Q: The target is a cyclic nucleotide-binding domain-containing protein from Verrucomicrobiota.

Target sequence: MPKVDSDVNILSEQQARARQLSLPRDGLLSGVNEEFIAELQLNGTFVEYNQQTIVSAGRPADYIFCVISGRVELSRRNEDFGKAHVAALGSGQWYGEREVFLRVPADEEAFAEGEVILWTIPPDTLRNLFFSSPGAVQLLFNFGVLLAQKLAVKTPVAQASSL

Starting minibinder: GDEEFERAIAGFSEEYRRAFRRLVRALRKIKRGEDTQRNLREFIKQFRKMLSNSELMKIVFKAIAKIIAE

The two are predicted to dock like this:
Amino acid sequence: MPKVDSDVNILSEQQARARQLSLPRDGLLSGVNEEFIAELQLNGTFVEYNQQTIVSAGRPADYIFCVISGRVELSRRNEDFGKAHVAALGSGQWYGEREVFLRVPADEEAFAEGEVILWTIPPDTLRNLFFSSPGAVQLLFNFGVLLAQKLAVKTPVAQASSL
Amino acid sequence: GDEEFERAIAGFSEEYRRAFRRLVRALRKIKRGEDTQRNLREFIKQFRKMLSNSELMKIVFKAIAKIIAE
Repeated sequence: MPKVDSDVNILSEQQARARQLSLPRDGLLSGVNEEFIAELQLNGTFVEYNQQTIVSAGRPADYIFCVISGRVELSRRNEDFGKAHVAALGSGQWYGEREVFLRVPADEEAFAEGEVILWTIPPDTLRNLFFSSPGAVQLLFNFGVLLAQKLAVKTPVAQASSL
Repeated sequence: GDEEFERAIAGFSEEYRRAFRRLVRALRKIKRGEDTQRNLREFIKQFRKMLSNSELMKIVFKAIAKIIAE
């Protein structure tokens, strides 16, 4: 679960509906059946952050989220050069899937730059949906392909320290 | 290692075991940078064959995680 404290606004189902919040249909949800997307969405929670940490580095990998709106900055601590930019995530982009499936700690801090809305789901809930719902087959396929694609790119840790 | 994978898939059909072994081989080649685009296509081909078997897919995801971490 991403960091949730008194400064974080957990949106009720009613609030999310009133704001017409929904999971983006591109990317990981491409080709996924609409009835299953609705089921998936109901099993997670929309959360609003404003200029604050979402995920601290070094935590157990027990979160997965999708950016609904706004910008999330990913950074990594380097002993020699301090905090270094790794990437930015925008609408429709997901984070945490690698760490959850590999059962490794997060190497990166995730920070909400200004106003950000995420959708988050407990990892065990997501895994259960993958393997017990026929509607999840396309999503399962998309996740497996994503993992293989990330391996194929061989992206190094962002090397601001190479300055 | 590979012995653990063979034990995990021993109860599945020959077709499923073959798909799994080819998937693992392709993923390891991708990790080593060998013919990356070709092996990504091979990975996808074999992965698709196994999607209908949820117990096998649990084993597939564990193998993907292990190989990425190696």

A: All structures and outcomes here are computed predictions, untested by experiment.

Q: The first trial makes binder edits T36V and Q37E. Thr36 touches target Ala152, while Gln37 has no steady partner. Is binding diminished?

A: Yes, it is predicted to be diminished, and the binder has no reliable placement. Losing a hydroxyl or adding a negative charge could be responsible. The starting design remains the current lead.

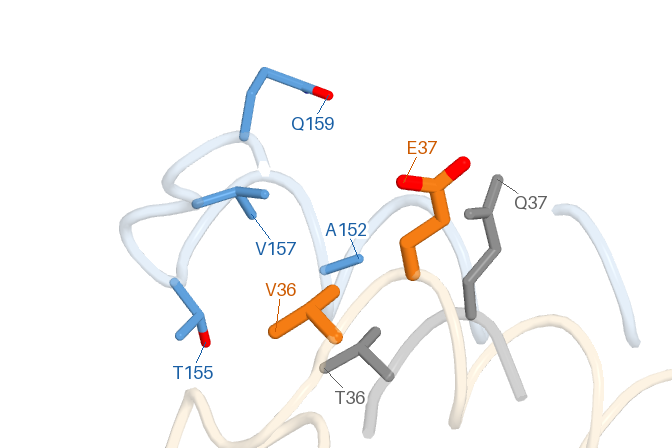
T36V and Q37E near target Ala152 and Thr155, with old side chains gray, new ones orange and target residues blue. Each close-up shows one of several predicted models, with close polar atoms joined by dashes; only those that persist from model to model count as bonds in the text.

Q: Would L27V with R32Q improve the hit? In the binder's second helix, Leu27 rests against target Leu151 and Arg32 makes no lasting contact.

A: No, it is a predicted setback, with the docking uncertain. The shorter valine may fall short of the target, though R32Q could contribute.

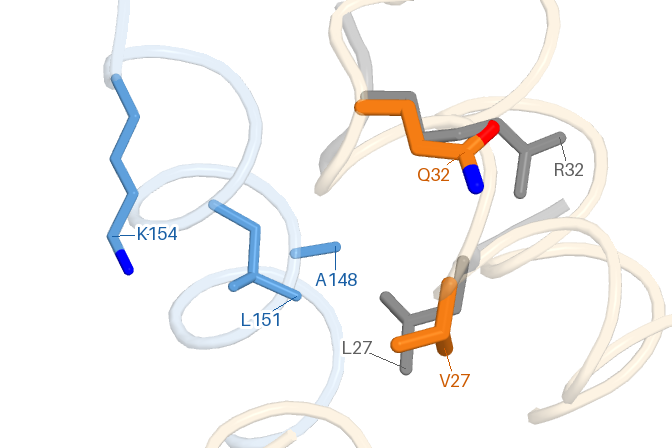
L27V and R32Q near target Ala148, Leu151 and Lys154.

Q: In helix three, Ile44 meets target Phe141 and Val145, and Phe47 meets Phe141 and Gly144. Do I44V and F47A tighten or loosen binding?

A: They tighten it greatly in the prediction, making this the current lead. Val44 keeps Val145 and Ala47 keeps Phe141. Binder Phe43 gains target Val145, Ser54 gains Val137 and Ile64 gains Gly144, while Thr36 leaves Ala152. Less bulk plausibly lets the helices settle closer, though neither edit can be credited alone.

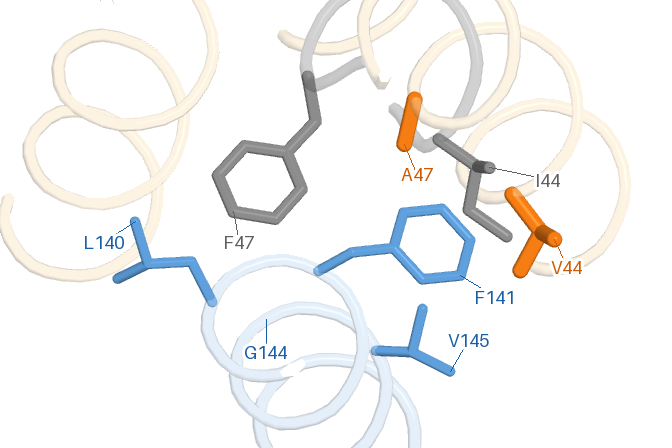
F47A and I44V beside target Phe141, Gly144 and Val145.

Q: Do L51V and A65E make a better or worse binder? Leu51 covers target Val137, Gln138 and Phe141; Ala65 grazes Phe101 and Leu102.

A: A worse one, as modelled. Val51 keeps only Phe141, while Glu65 touches Phe101 and forms a salt bridge with target Arg127. That charge pair may not repay the lost packing, or the cost of putting a charge beside nonpolar residues.

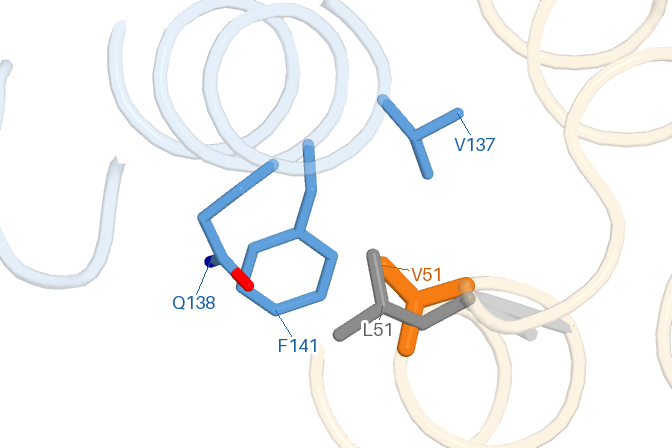
L51V beside target Val137, Gln138 and Phe141.

Q: Now L51V comes with F61S. Phe61, in helix four, nestles among target Phe101, Phe130, Leu140, Phe143, Gly144 and Leu147. Does this variant retain less affinity?

A: Yes, far less is predicted, and no dependable pose emerges. The previous L51V variant still docked, which points toward serine leaving that hydrophobic pocket empty.

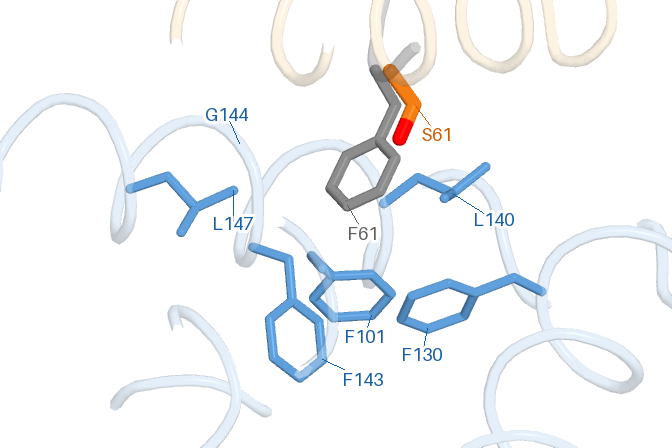
F61S overlaid on the lead's pose, among target Phe101, Phe130 and Leu140.

Q: Rank L27M with F61W against the current lead. Leu27 now touches target Ala148, and Phe61 occupies its pocket. Which binds more strongly?

A: The current lead, by a wide predicted margin. The variant's position is uncertain. Tryptophan may be too large for the pocket, but the flexible methionine could also matter.

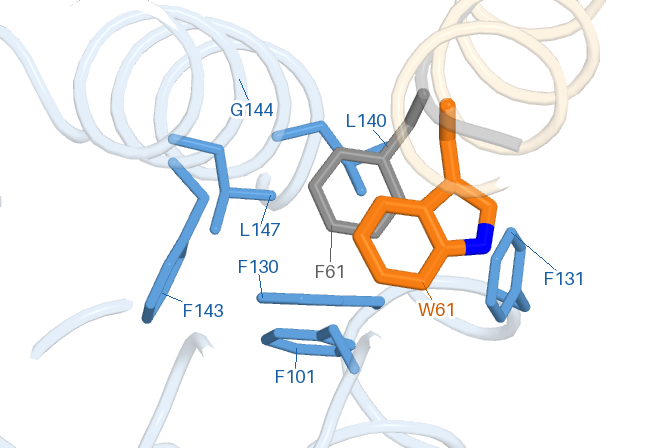
F61W overlaid on the lead's pose, among target Phe101, Phe131 and Phe143.

Q: Is binding diminished by K31S and F43I? Lys31 lies against target Leu151, and Phe43 spans Gly144, Val145 and Ala148.

A: Yes, sharply in the prediction, with no trustworthy docking. Both edits trim side chains facing the same target helix, but their separate effects are unclear.

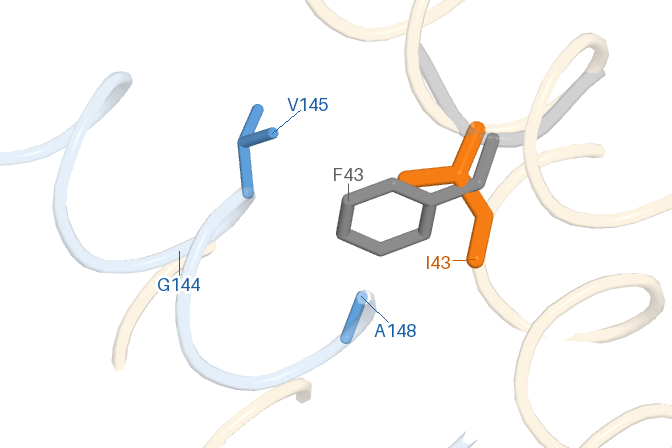
F43I overlaid on the lead's pose, beside target Gly144, Val145 and Ala148.

Q: Would I30L with F61L be an improvement? Ile30 contacts target Leu151 and Ala152, and Phe61 sits in the hydrophobic pocket.

A: No, a large computed setback, leaving the arrangement unresolved. Leucine is nonpolar but may fill the pocket less well than a flat ring. I30L might also hurt.

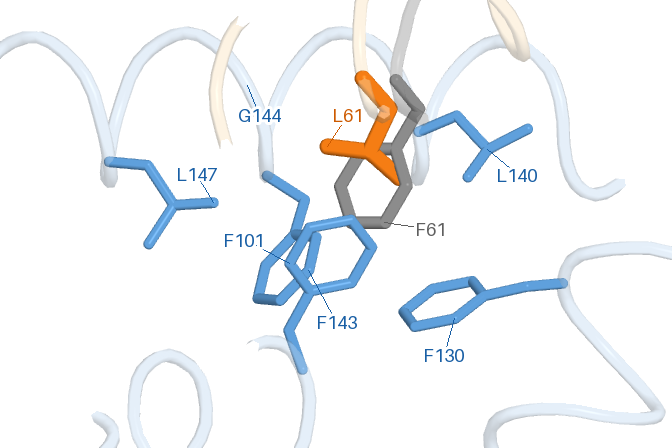
F61L among target Phe101, Phe130, Phe143 and Leu147.

Q: The next trial pairs I30L, again opposite target Leu151 and Ala152, with R32S. Arg32 only brushes target Thr155. Tightened or loosened?

A: Much loosened, by the look of the prediction, and no convincing pose appears. Since Arg32 contacts so little, isoleucine's branching may matter at position 30, although arginine could also support the binder's helix.

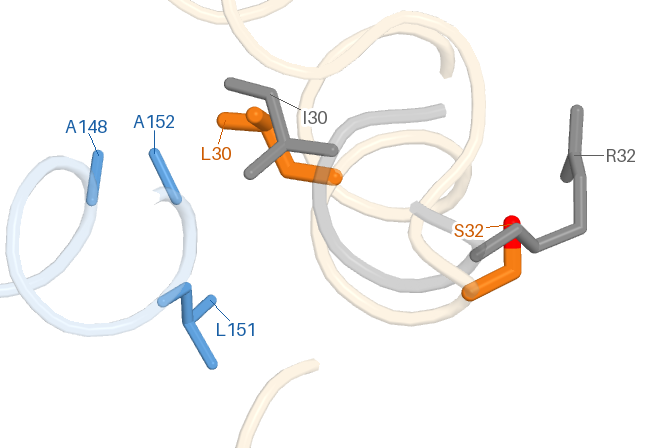
I30L and R32S near target Ala148, Leu151 and Ala152.

Q: Do I68L and A69L give a better or worse binder? Ile68 reaches target Leu102, Leu147 and Leu151; Ala69 has no steady contact.

A: A much worse one is predicted. Leu68 loses Leu102, Leu69 merely skims Leu102 and Val104, and binder Lys62 loses target Phe131. The reshaped helix end probably fits less snugly despite its added nonpolar surface.

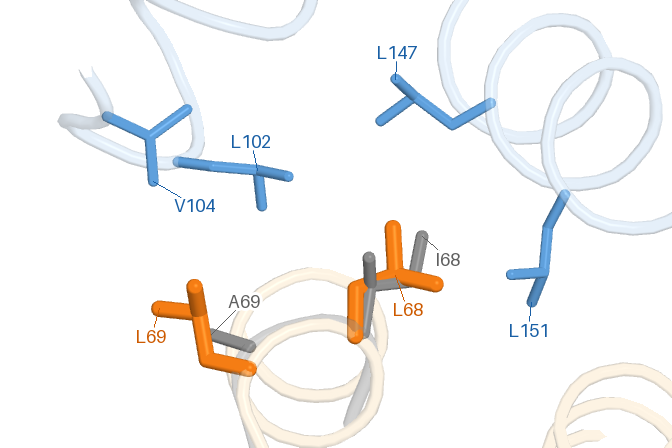
I68L and A69L near target Leu102, Val104, Leu147 and Leu151.

Q: Does L27M with F61S retain less affinity? Leu27 borders target Ala148, and Phe61 fills the pocket around Phe130 and Phe143.

A: Yes, far less is expected, with the placement in doubt. F61S has now fared badly with two different partners, strengthening the inference that this pocket needs filling.

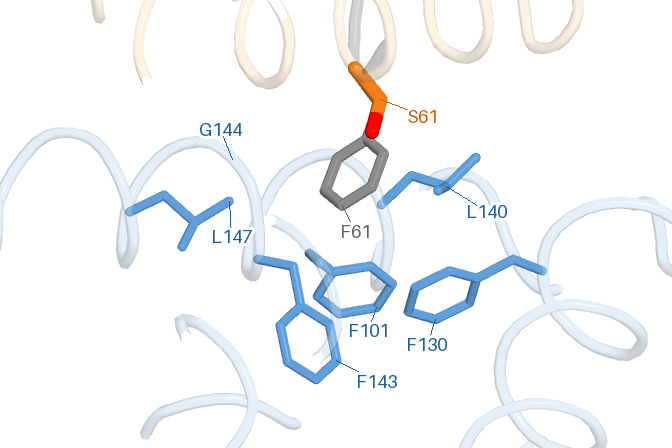
F61S overlaid on the lead's pose, among target Phe130, Phe143 and Leu147.

Q: Rank S54Y with E55A against the current lead. Early in helix four, Ser54 touches target Val137 and Glu55 has no regular partner.

A: The variant is predicted to be stronger and becomes the current lead. Tyr54 hydrogen-bonds to the target backbone at Phe130, Phe131, Ser132 and Ser133, and lies against Ser133, Pro134, Val137 and Leu140. Binder Met57 gains target Leu140 and Phe61 gains Phe131, while Lys58 loses its backbone bond to Phe131. Ala55 makes no steady contact, so the likelier cause is tyrosine, whose ring covers nonpolar surface while its hydroxyl reaches a helix end.

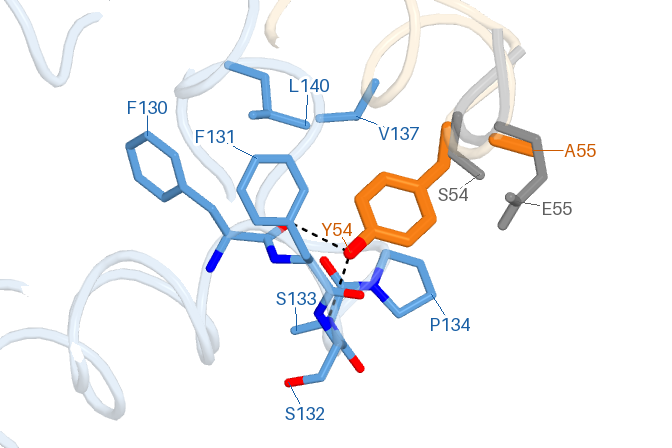
S54Y and E55A near target Phe130 through Pro134, Val137 and Leu140.

Q: Is binding diminished by R48L and Y54S? Arg48 leans on target Phe141, and Tyr54 holds the backbone from Phe130 to Ser133.

A: Yes, severely as modelled, with no reliable docking. Serine lacks tyrosine's reach, but earlier designs docked with Ser54, so losing Arg48 may add to the damage.

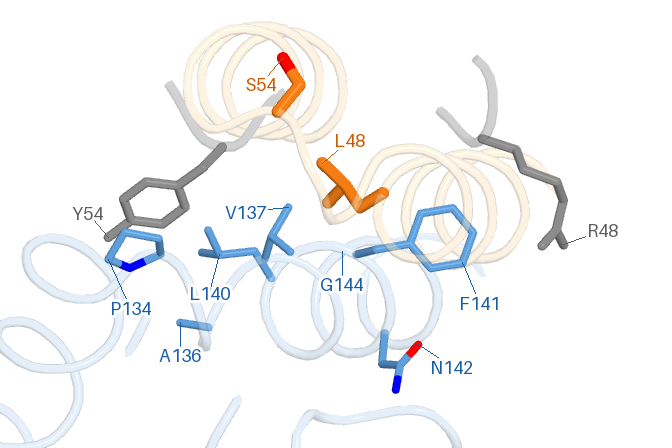
Y54S and R48L overlaid on the lead's pose, near target Pro134, Val137 and Phe141.

Q: Would V44R with Y54L improve the hit? Val44 touches target Val145, and Tyr54 supplies those backbone bonds.

A: No, it is a major predicted setback. Arg44 still meets Val145, but Leu54 keeps only Pro134 and Val137, without hydrogen bonds. Binder Met57 loses target Val137 and Leu140, and Phe61 loses Gly144. Lys58 regains its bond and Leu27 reaches target Leu151, apparently too little to offset the losses and a charge beside Val145.

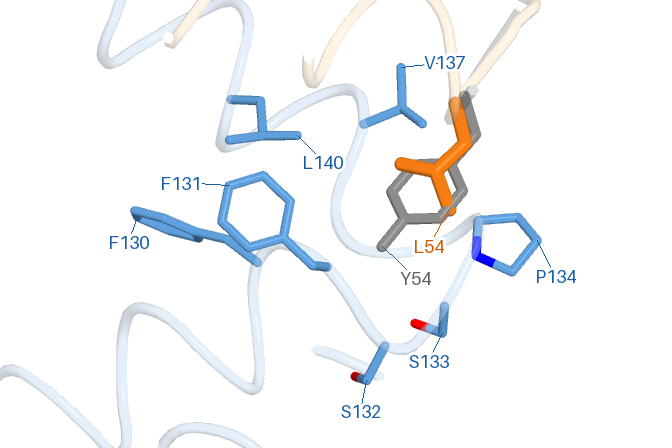
Y54L near target Phe131, Pro134, Val137 and Leu140.

Q: Leu40 contacts target Ala148 and Gln149, while Ala65 lightly touches Phe101 and Leu102. With L40Y and A65V, is binding tightened or loosened?

A: Tightened, according to the prediction, so this becomes the current lead. Tyr40 adds Val145 to leucine's contacts, Val65 sits against Phe101, and binder Thr36 regains target Ala152. Both larger side chains plausibly fill spare room at the edges, and either could drive the gain.

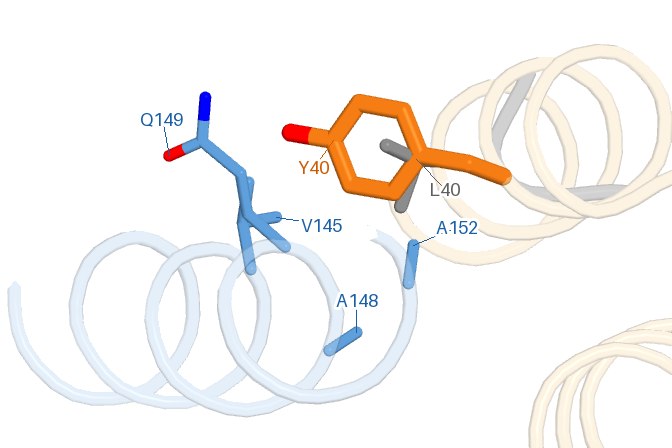
L40Y beside target Val145, Ala148, Gln149 and Ala152.

Q: Do L27W and Y54F make a better or worse binder? Leu27 touches target Ala148, and Tyr54 bonds to the backbone around Ser132.

A: Far worse, as computed. Trp27 spreads over Leu147, Ala148 and Leu151. Phe54 keeps the ring packing but none of the hydrogen bonds. Binder Lys58 regains its backbone bond, but Lys31 loses target Leu151, Leu51 loses Gln138 and Met57 loses Leu140. The missing hydroxyl is a likely cause, though tryptophan may also crowd its neighbours.

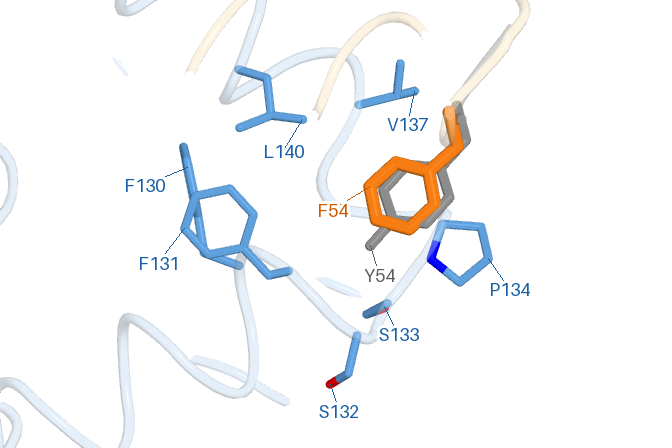
Y54F near target Phe130 through Pro134, Val137 and Leu140.

Q: Does R32K with F61G retain less affinity? Arg32 has no steady contact, and Phe61's pocket now includes target Phe131.

A: Yes, much less is predicted, and the pose is unsettled. Lysine preserves the charge, so suspicion falls on glycine, which empties the pocket and tends to destabilize helices.

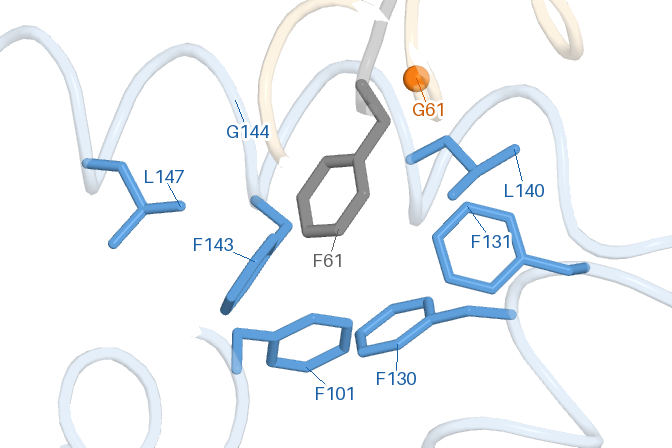
F61G among target Phe101, Phe130, Phe131 and Phe143.

Q: Rank R32N with F43V against the current lead. Arg32 has no lasting partner, and Phe43 covers target Gly144, Val145 and Ala148.

A: They look equivalent in the prediction, so the current lead stays. Asn32 makes no steady contact, Val43 just grazes Ala148, and binder Lys31 loses target Leu151. The contacts don't explain this tolerance, but Phe43 seems dispensable here, so the earlier F43I result cannot simply be blamed on losing the ring.

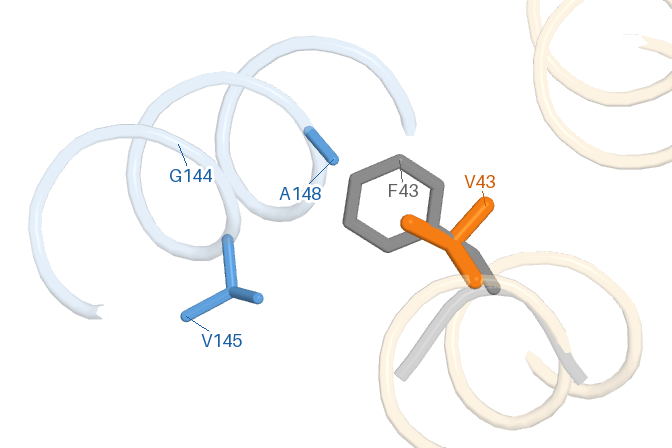
F43V beside target Gly144, Val145 and Ala148.

Q: Which design is best overall?

A: The one carrying I44V, F47A, S54Y, E55A, L40Y and A65V. It is predicted to bind far better than the start, with a confidently modelled interface.

Final sequence: GDEEFERAIAGFSEEYRRAFRRLVRALRKIKRGEDTQRNYREFVKQARKMLSNYALMKIVFKAIVKIIAE

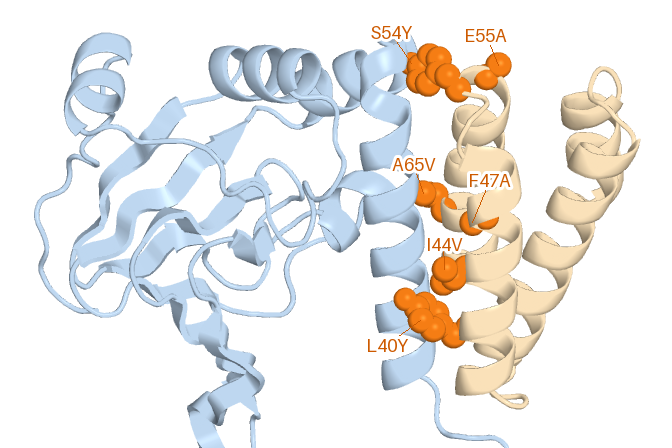
The final complex, with the target pale blue, the binder pale orange and side chains differing from the start as orange spheres.

Q: What does this target want from a binder?

A: The predictions favor two aromatic anchors: binder Phe61 in the pocket around target Phe101, Phe130 and Phe143, and Tyr54 with its hydroxyl at the target backbone from Phe130 to Ser133. They favor small nonpolar residues at binder positions 44 and 47, opposite target Val145 and Phe141, and the pairing of Tyr40 with Val65. Binder Leu27, Ile30, Leu51 and Ile68 supply hydrophobic packing worth keeping, as is Arg48 against target Phe141, while positions 32 and 43 allow some variation.

Because the edits come in pairs, these preferences are inferences. The predictions argue against shrinking or enlarging Phe61, removing Tyr54's hydroxyl, placing charges at 44 or 65, and treating leucine and isoleucine as interchangeable.